# Mutations in an antibody Fv modelled against RnfH

The target was protein RnfH from Neisseria gonorrhoeae. The site lay mostly on its strands and adjoining loops, where hydrophobic side chains sat among charged ones.

Target sequence: MLEIEIVYGLPDRQVLKTMQLAEGTTVRTAALQSGLDGIFENLNLHSAPLGIFGKAVKDDTPLRDGDRIEVYRPLLIDPKEARRKRVQNQEE

Starting Fv: VH: QVQLVQSGAEVKKPGASVKVSCKASGYIFTFAQMHWVRQAPGQGLEWMGRINPEDGVTKYAPRLQDRVTMTRDTSTSTVYMELSSLRSEDTAVYYCARELVIEFPGAPPGFYWGQGTTVTVSS VL: DVVMTQSPLSLPVTLGQPASISCKSSQSFPDRRANYLLNWFQQRPGQSPRRLIYKASNRASGVPDRFSGSGSGTDFTLKISRVEAEDVGVYYCMQNPFHSSTFGQGTRLEIK

Backbone model:
């Protein structure tokens, strides 16, 4: 069994949860089982970008024991504006 | 403004237990983990454990896990640390400290410490 | 059982001069995980600690820019570019992986 943490947050609130998962569980599978979309009304766990310890990862990335999954805000704009927003978000 | 207000000083005999409280205000209690850290006189900081008030999940330092219990009461925004089977070497200042995992510019500090509670264990 | 080893344990410094504090972890994590988990704290005499640095190199809010953190893997450094009188105190590194957290022994900084 793996023990992991998953976190999502906005400037005024964040939630960190602990999960126990089978070996070989992927980062997207863990996100879909987290229940964070029951807490955060506008969060789509099927599409939200995911990271582990601050690095964006692919959905099929296997988890390791003690990992911290970060759920990121999705891009909401066209590709040109998204490039500017990615730079701005990293600096925030 | 974030505040962590801890209960007052305690004097205990060896073999007793102590329960220190930490009342939180100025943020949503369930949004941040709470650590307990102690400091014996003239010594460094020793991490004792943490609790996530959202789900009550705890992790304890291995050296203390058989003697320490951390709980929370969401209705009063208070965490508790109870240490049993006290020894003279448990004499220390006990701190609670709140940790937010995600830092946002301009927001309250992501890691904030209470004022400390002195516990003295003596015959 | 992670051990965080600081050096030096005692650091007398002349006002206005730089200071450097080393912290070494006994446990090897991948560099990103190791850096993500690494914090530095300052405890002034008679006060509660405060966080200076998180994720190895990010200054916490309100921390002067003369403080900087660096390092990766098992080796981390806190630097003060020009020591001021208010910097007197004890400095701790801490690594906080999921299962448990560990502080270093502390480095006492004093003005000589």
């Amino acid at each position: 069994m793996l023990e992991i943490e998953i976190v999502y947050g906005l400037p005024d609130r964040q939630v960190l949860k602990t999960m126990q998962l089978a070996e070989g569980t992927t980062v997207r599978t863990a996100a879909l089982q987290s229940g964070l979309d029951g807490i955060f009304e506008n969060l789509n766990l099927h599409s939200a970008p995911l990271g582990i310890f601050g690095k964006a990862v692919k959905d099929d990335t296997p988890l390791r024991d003690g990992d911290r999954i970060e759920v990121y805000r999705p891009l909401l704009i066209d590709p040109k504006e998204a490039r500017r927003k990615r730079v701005q978000n990293q600096e925030e | 403004q974030v505040q962590l207000v801890q209960s007052g000083a305690e004097v205990k005999k060896p073999g007793a237990s102590v329960k220190v409280s930490c009342k939180a205000s100025g943020y949503i209690f369930t949004f941040a983990q709470m650590h307990w850290v102690r400091q014996a006189p003239g010594q460094g900081l020793e991490w004792m454990g943490r609790i996530n008030p959202e789900d009550g999940v705890t992790k304890y330092a291995p050296r203390l896990q058989d003697r320490v219990t951390m709980t929370r009461d969401t209705s009063t925004s208070t965490v508790y640390m109870e240490l049993s089977s006290l020894r003279s070497e448990d004499t220390a200042v006990y701190y609670c400290a709140r940790e937010l995992v995600i830092e946002f510019p301009g927001a309250p500090p992501g890691f904030y410490w209470g004022q400390g509670t002195t516990v003295t264990v003596s015959s | 059982d992670v051990v965080m080893t600081q050096s030096p344990l005692s650091l007398p410094v002349t006002l206005g001069q730089p200071a450097s504090i080393s912290c070494k972890s006994s446990q090897s994590f991948p560099d990103r995980r190791a850096n993500y988990l690494l914090n530095w704290f300052q405890q002034r005499p008679g006060q509660s600690p405060r966080r200076l640095i998180y994720k190895a190199s990010n200054r916490a809010s309100g921390v002067p820019d003369r403080f900087s953190g660096s390092g990766s893997g098992t080796d981390f450094t806190l630097k003060i570019s020009r020591v001021e009188a208010e910097d007197v105190g004890v400095y701790y590194c801490m690594q906080n992986p999921f299962h448990s957290s560990t502080f270093g022994q502390g480095t006492r900084l004093e003005i000589k």

All structures and effects on binding were computed, not measured. Binder residues carry H: (heavy) or L: (light), and target residues have no prefix. Numbering is sequential along each chain.

## H:F104E/L:Y36T/L:L37Y/L:F98K

Before mutation, H:Phe104 lay against Leu10 and Pro11, and L:Leu37 grazed Phe53. L:Tyr36 covered Phe53, Gly54 and Arg68 and hydrogen-bonded to Glu70, while L:Phe98 touched Glu3, Glu5, Thr18 and Gly66.

In the predictions, these mutations appeared to compromise binding severely, and the start remained the incumbent. The mutant could not be placed reliably, so no contacts explained the loss.

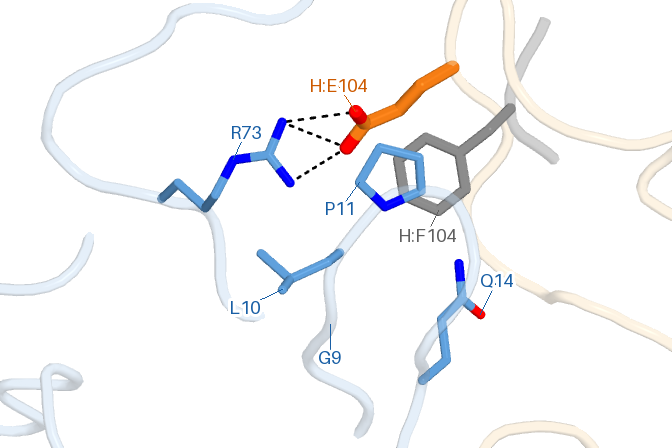
H:F104E near Leu10 and Pro11, with the old side chain gray, the new one orange and target residues blue. In every panel, a dashed line is a polar contact in that particular model; the text follows the consensus of the predictions, so the two can differ.

## H:P108E

H:Pro108, in CDR-H3, had no persistent target contact. With glutamate there, the complex was predicted to form more readily, and this mutant became the incumbent. H:Glu108 found no steady partner either, leaving the gain unexplained.

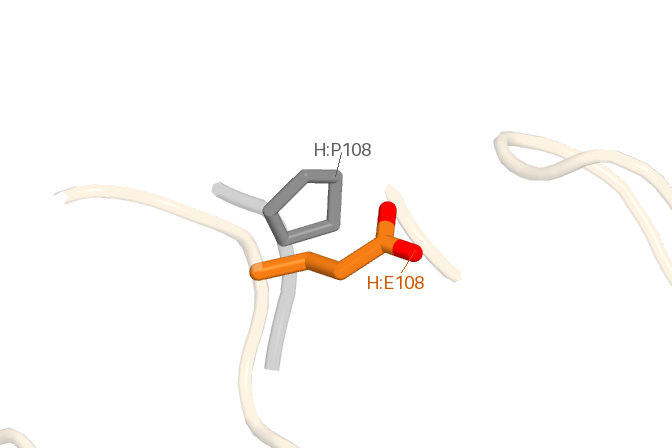
H:P108E, with no target residue near enough to draw.

## H:F104G/L:R32Y/L:R33K

H:Phe104 rested on Leu10 and Pro11. In CDR-L1, L:Arg32 touched Phe53 and Lys55, while L:Arg33 touched Phe53, bonded to the Asp65 backbone and paired with Asp67.

The notable thing was that these mutations greatly strengthened the modelled interaction, and all were carried forward. L:Tyr32 kept both neighbours, L:Lys33 kept only Phe53, and H:Gly104 grazed Pro11. Less positive charge beside Lys55 or a more flexible CDR-H3 may have helped, but neither was tested alone.

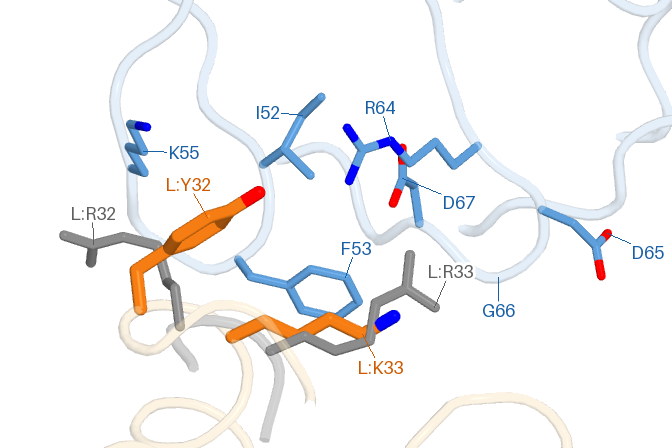
L:R32Y/L:R33K with Phe53, Lys55, Asp65 and Asp67.

## H:I102T

H:Ile102, in CDR-H3, lay along Val7 through Pro11 and made a backbone hydrogen bond to Gln14. Against the incumbent, threonine lost heavily on predicted binding. It only skimmed Val7, Gln14 and Glu70, and the H:Arg50 salt bridge to Glu5 disappeared. A hydroxyl may have suited this largely nonpolar stretch poorly.

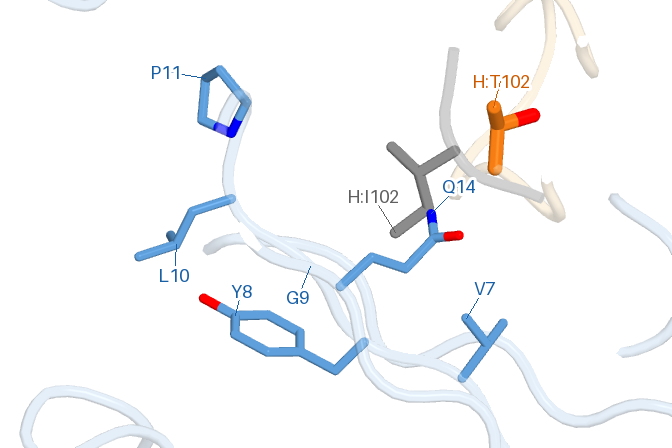
H:I102T beside Val7, Tyr8 and Gln14.

## H:F31D/H:Q33L/H:E54F/L:F98M

In CDR-H1, H:Phe31 touched Asp12, Arg13 and Gln14, while H:Gln33 touched Leu16 and hydrogen-bonded to Glu5. H:Glu54, in CDR-H2, met Val15, and L:Phe98, in CDR-L3, covered Glu3, Glu5, Thr18 and Gly66.

As computed, the set appeared to boost binding slightly, and it became the incumbent. H:Asp31 formed a salt bridge with Arg13 and bonded to the Gln14 backbone. H:Leu33 kept Leu16, H:Phe54 spread over Val15, Lys17 and Ile39, and L:Met98 lay along Glu3, Ile4, Glu5 and Gly66. Charge pairing and wider hydrophobic contact plausibly contributed, though their shares were unknown.

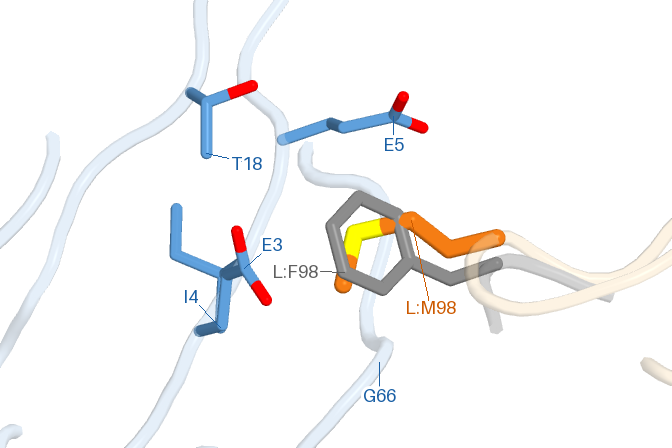
L:F98M among Glu3, Ile4, Glu5, Thr18 and Gly66.

## H:D31N/H:N52G/H:V57L

H:Asp31 paired with Arg13, H:Asn52 hydrogen-bonded to the Leu16 backbone, and H:Val57 touched Thr18. With all three replaced, the complex was expected to form less readily than the incumbent's.

H:Asn31 bonded to the Asp12 and Gln14 backbones, H:Gly52 lost steady contact, and H:Leu57 stayed on Thr18. Giving up the salt bridge and the Leu16 bond was a plausible cost.

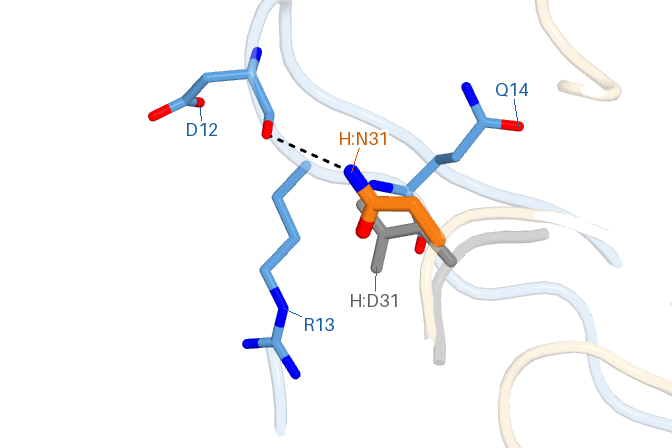
H:D31N beside Asp12, Arg13 and Gln14.

## H:L33V/H:I102G/L:D31E/L:M98I

H:Leu33 touched Leu16, and H:Ile102 touched Val7, Tyr8 and Gln14. L:Met98 spanned Glu3 to Glu5 and Gly66, while L:Asp31 had no lasting partner.

The point here was that the mutations left the predicted interaction about the same, so the incumbent stayed. H:Val33 only grazed Leu16, and L:Ile98 reached Arg68. H:Gly102 preserved the backbone bond to Gln14, which threonine had lost, suggesting that this bond mattered more than side-chain bulk.

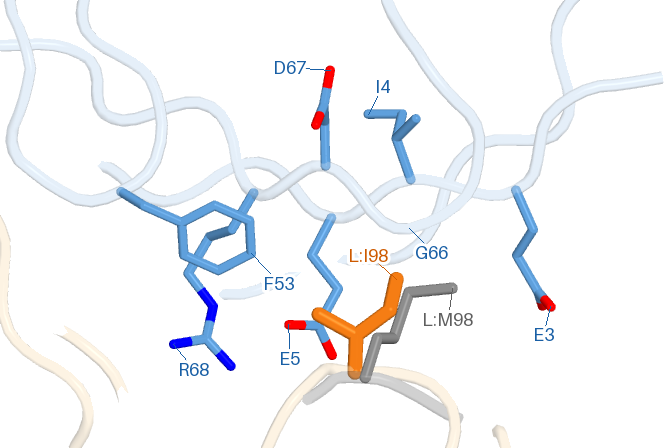
L:M98I with Ile4, Glu5, Gly66 and Arg68.

## H:K59H

H:Lys59, in CDR-H2, formed a salt bridge with Glu3. Histidine roughly tied with the incumbent on computed binding and was not kept. It hydrogen-bonded to Glu3, apparently an adequate substitute for the charge pair.

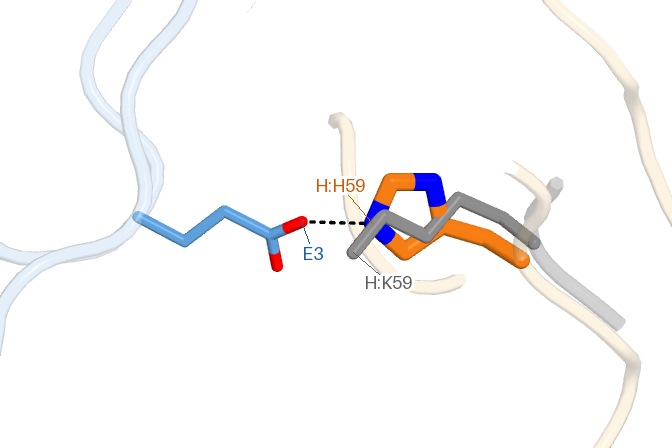
H:K59H beside Glu3.

## H:T30N/H:R50Y/L:Y32E

H:Thr30 grazed Arg13, H:Arg50 paired with Glu5 near the like-charged Arg68, and L:Tyr32 rested on Phe53 and Lys55. In the model, these mutations appeared to compromise binding relative to the incumbent.

H:Asn30 lost contact, H:Tyr50 hydrogen-bonded to Glu5, and L:Glu32 scarcely reached either neighbour. Losing the salt bridge and the aromatic packing probably outweighed any relief from repulsion.

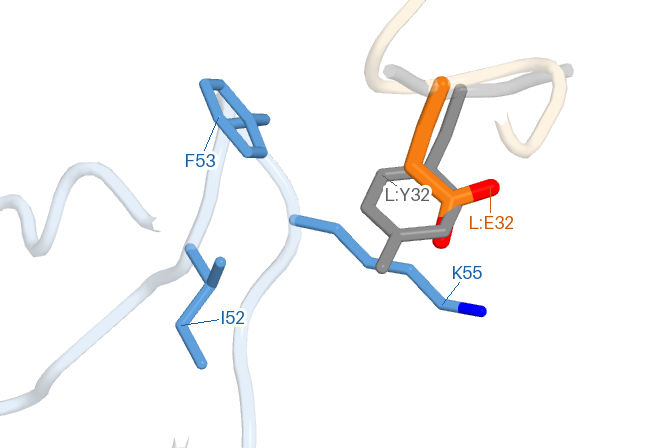
L:Y32E near Ile52, Phe53 and Lys55.

## L:M98Y

L:Met98 contacted Glu3, Ile4, Glu5 and Gly66. With tyrosine there, the complex was predicted to form about as readily, and the incumbent stood. The ring gave up Ile4 but hydrogen-bonded to Glu3, perhaps an even trade.

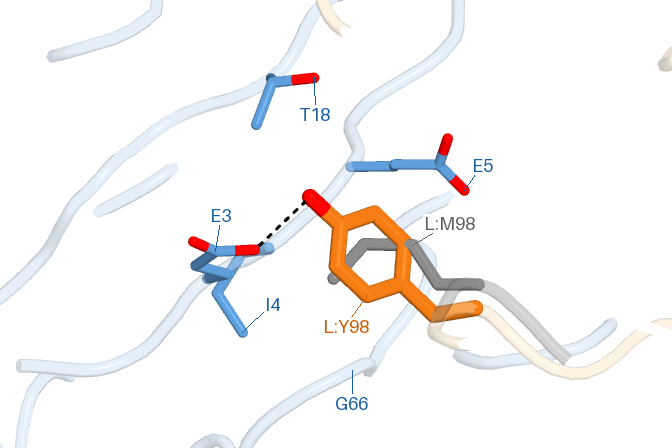
L:M98Y among Glu3, Ile4, Glu5 and Gly66.

## H:D31Y/L:Y32I/L:Y36F

H:Asp31 paired with Arg13, L:Tyr32 touched Phe53 and Lys55, and L:Tyr36 reached from Phe53 and Gly54 to Arg68 and Glu70. The main observation was that replacing them weakened the modelled interaction, and the mutant was dropped.

L:Ile32 kept its neighbours, and H:Tyr31 lay along Asp12 to Gln14 without a salt bridge. L:Phe36, lacking the hydroxyl that had bonded to Glu70, lost both that residue and Arg68. Either polar loss could have been responsible.

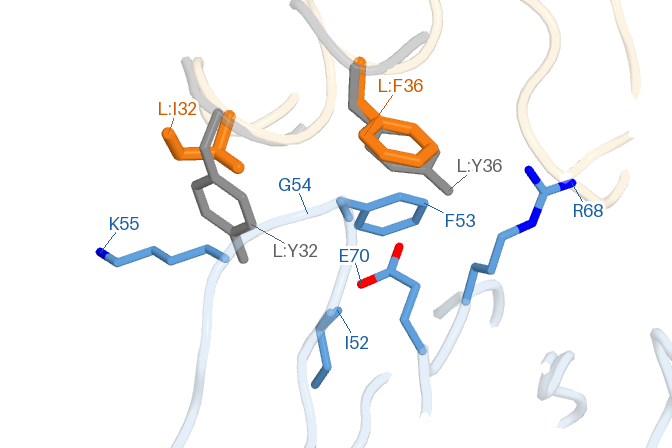
L:Y36F/L:Y32I with Phe53, Lys55, Arg68 and Glu70.

## H:L33Y

H:Leu33 sat against Leu16. Compared with the incumbent, the tyrosine mutant lost on predicted binding. It kept Leu16 and added a hydrogen bond to Glu5, but H:Val57 left Thr18. The larger ring may have displaced its neighbours at a cost the new bond could not repay.

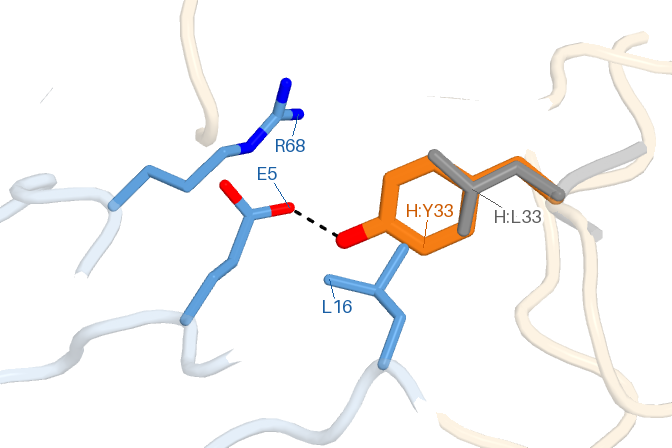
H:L33Y with Glu5, Leu16 and Arg68.

## H:N52Y/H:K59N/L:Y32E/L:Y36V

H:Asn52 bonded to the Leu16 backbone, and H:Lys59 paired with Glu3. Both light-chain tyrosines touched Phe53, with L:Tyr36 also bonded to Glu70.

By the calculation, the set appeared to compromise binding severely, and it was discarded. H:Tyr52 reached Glu5, Leu16 and Thr18, but H:Arg50 lost its salt bridge. H:Asn59 and L:Glu32 made only glancing contacts, and L:Val36 kept just Phe53. Losses on both chains probably added up.

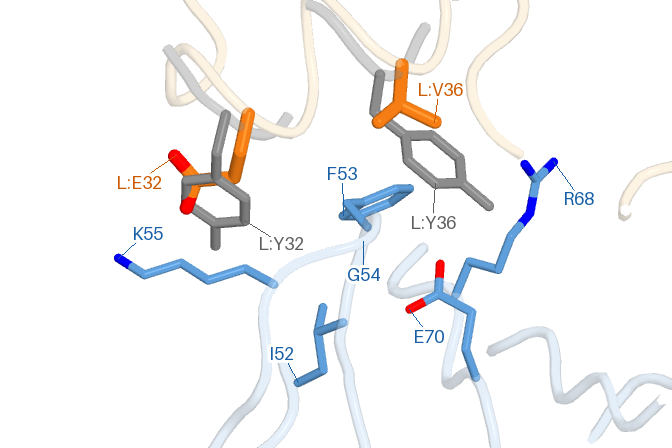
L:Y36V/L:Y32E with Phe53, Gly54, Lys55 and Glu70.

## L:M98I

L:Met98 lay along Glu3 to Glu5 and Gly66. With isoleucine as the only change, the complex was expected to form about as readily, leaving the incumbent in place. L:Ile98 exchanged Glu3 for Asp67 and Arg68, suggesting that this surface accepted several hydrophobic shapes.

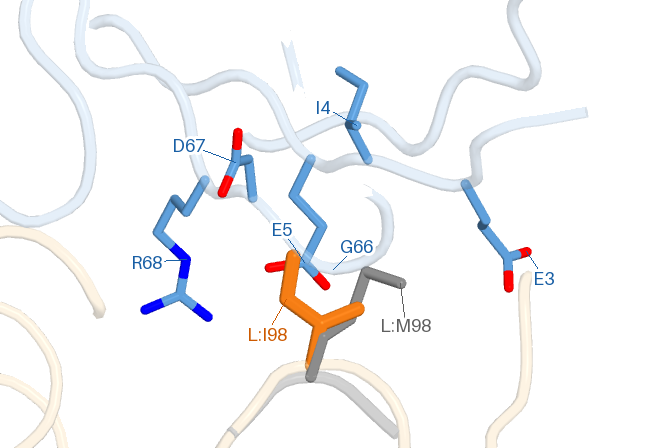
L:M98I with Glu3, Ile4, Asp67 and Arg68.

## H:K59Y/L:Y32W/L:H99Y

H:Lys59 paired with Glu3, and L:Tyr32 covered Phe53 and Lys55. L:His99 touched Glu3 and hydrogen-bonded to Asp65.

The upshot was that these mutations left the predicted interaction essentially alone, and none was retained. H:Tyr59 bonded to Glu3, L:Trp32 covered the same pair, and L:Tyr99 kept the Asp65 bond. Each seemed to take over its predecessor's role.

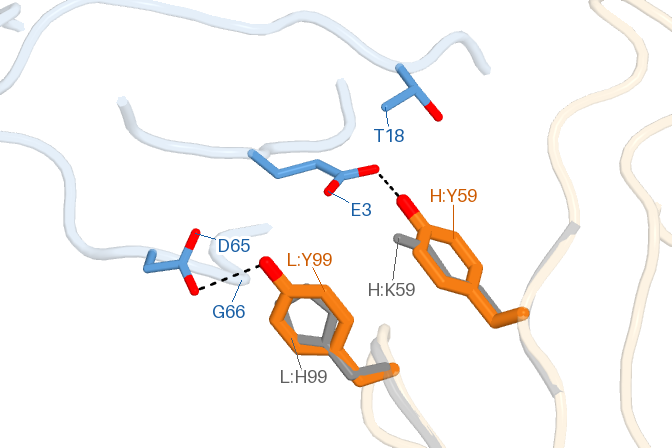
L:H99Y/H:K59Y near Glu3 and Asp65.

## H:P109A/L:K33R/L:A34S/L:M98I

H:Pro109 and L:Ala34 had no stable contacts. L:Lys33 touched Phe53, and L:Met98 spanned Glu3 to Glu5 and Gly66. On modelled binding, this mutant roughly tied with the incumbent, which stayed.

H:Ala109 and L:Ser34 remained unengaged, and L:Ile98 again reached Arg68. L:Arg33 paired with Asp67 but approached Arg64, so attraction and repulsion may have cancelled.

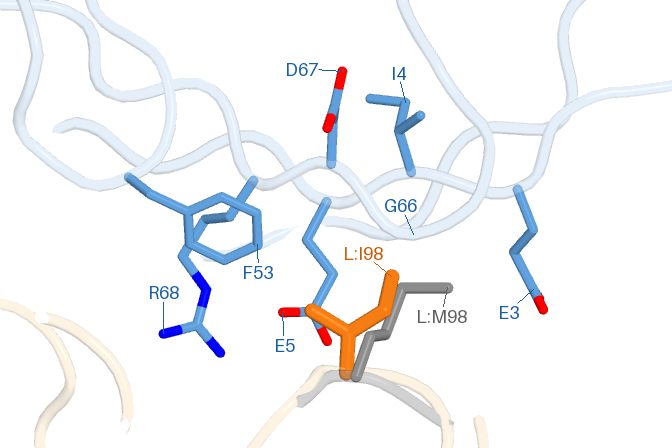
L:M98I near Glu5, Phe53, Gly66 and Arg68.

## H:I102G/L:K33R/L:M98I

H:Ile102 touched Val7 and Tyr8 and bonded through its backbone to Gln14. L:Lys33 met Phe53, and L:Met98 met Glu3 to Glu5 and Gly66. In the predictions, the combination appeared to compromise binding slightly, and it was set aside.

L:Arg33 paired with Asp67, and L:Ile98 kept Ile4, Glu5 and Gly66. This time H:Gly102 lost the Gln14 bond, a plausible cause given that both light-chain mutations had been tolerated earlier.

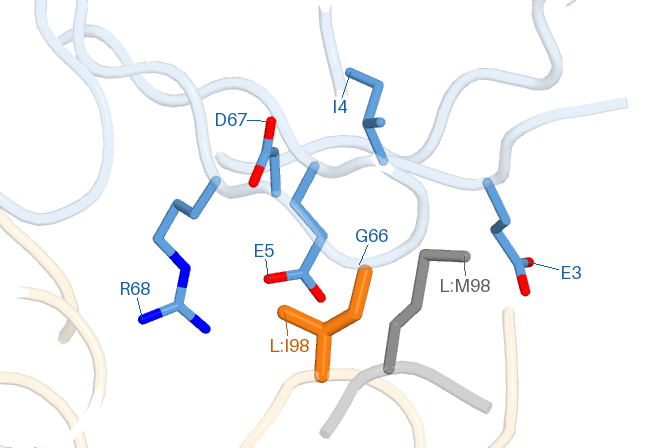
L:M98I beside Ile4, Glu5 and Gly66.

## H:L33W/H:V57N/L:M98N

H:Leu33 touched Leu16, H:Val57 touched Thr18, and L:Met98 covered Glu3 to Glu5 and Gly66. After these mutations, the complex was predicted to form far less readily than the incumbent's.

H:Trp33 contacted Glu5 and Leu16, and H:Asn57 bonded to Thr18, but L:Asn98 merely brushed Asp65 and Gly66. Lost CDR-L3 packing and excess bulk in CDR-H1, as suspected for H:Tyr33, may both have contributed.

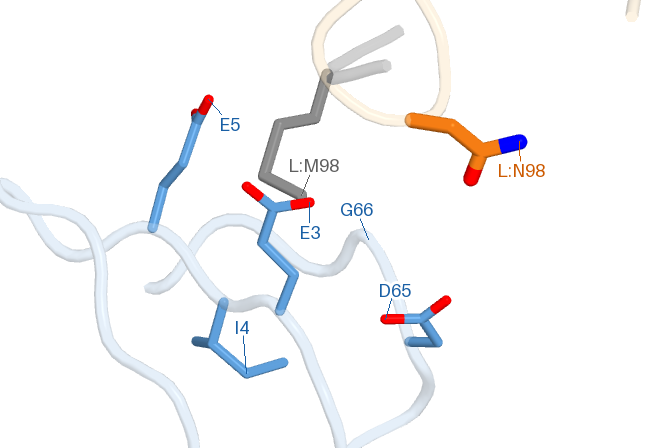
L:M98N with Glu3, Glu5, Asp65 and Gly66.

## The best design and what the predictions favored

The best design carried H:F31D/H:Q33L/H:E54F/H:F104G/H:P108E/L:R32Y/L:R33K/L:F98M and ranked far above the start on predicted binding, with a confidently modelled interface.

Final Fv: VH: QVQLVQSGAEVKKPGASVKVSCKASGYIFTDALMHWVRQAPGQGLEWMGRINPFDGVTKYAPRLQDRVTMTRDTSTSTVYMELSSLRSEDTAVYYCARELVIEGPGAEPGFYWGQGTTVTVSS VL: DVVMTQSPLSLPVTLGQPASISCKSSQSFPDYKANYLLNWFQQRPGQSPRRLIYKASNRASGVPDRFSGSGSGTDFTLKISRVEAEDVGVYYCMQNPMHSSTFGQGTRLEIK

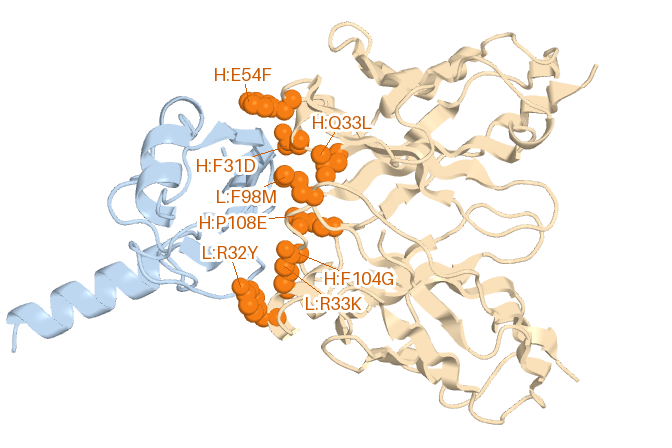
The final complex, with the target pale blue, the binder pale orange and side chains that differ from the start as orange spheres.

On the heavy chain, the predictions favored backbone bonds from H:Val101 and H:Ile102 to Gln14, with modest hydrophobic side chains against Val7 and Leu16. Around these sat an acid at H:31 for Arg13, a base at H:50 for Glu5, asparagine at H:52 for the Leu16 backbone and an aromatic at H:54 near Val15 and Ile39. On the light chain, they favored an aromatic at L:32 against Phe53 and tyrosine at L:36 reaching Glu70. Most of these preferences were inferred from combined mutations. Only H:P108E improved predicted binding on its own, without any steady contact.

The predictions tolerated methionine, isoleucine or tyrosine at L:98, and lysine, histidine or tyrosine at H:59 facing Glu3. They disfavored threonine at H:102, large aromatics at H:33, and combinations that put glutamate at L:32, shrank L:Tyr36 or placed asparagine or lysine at L:98.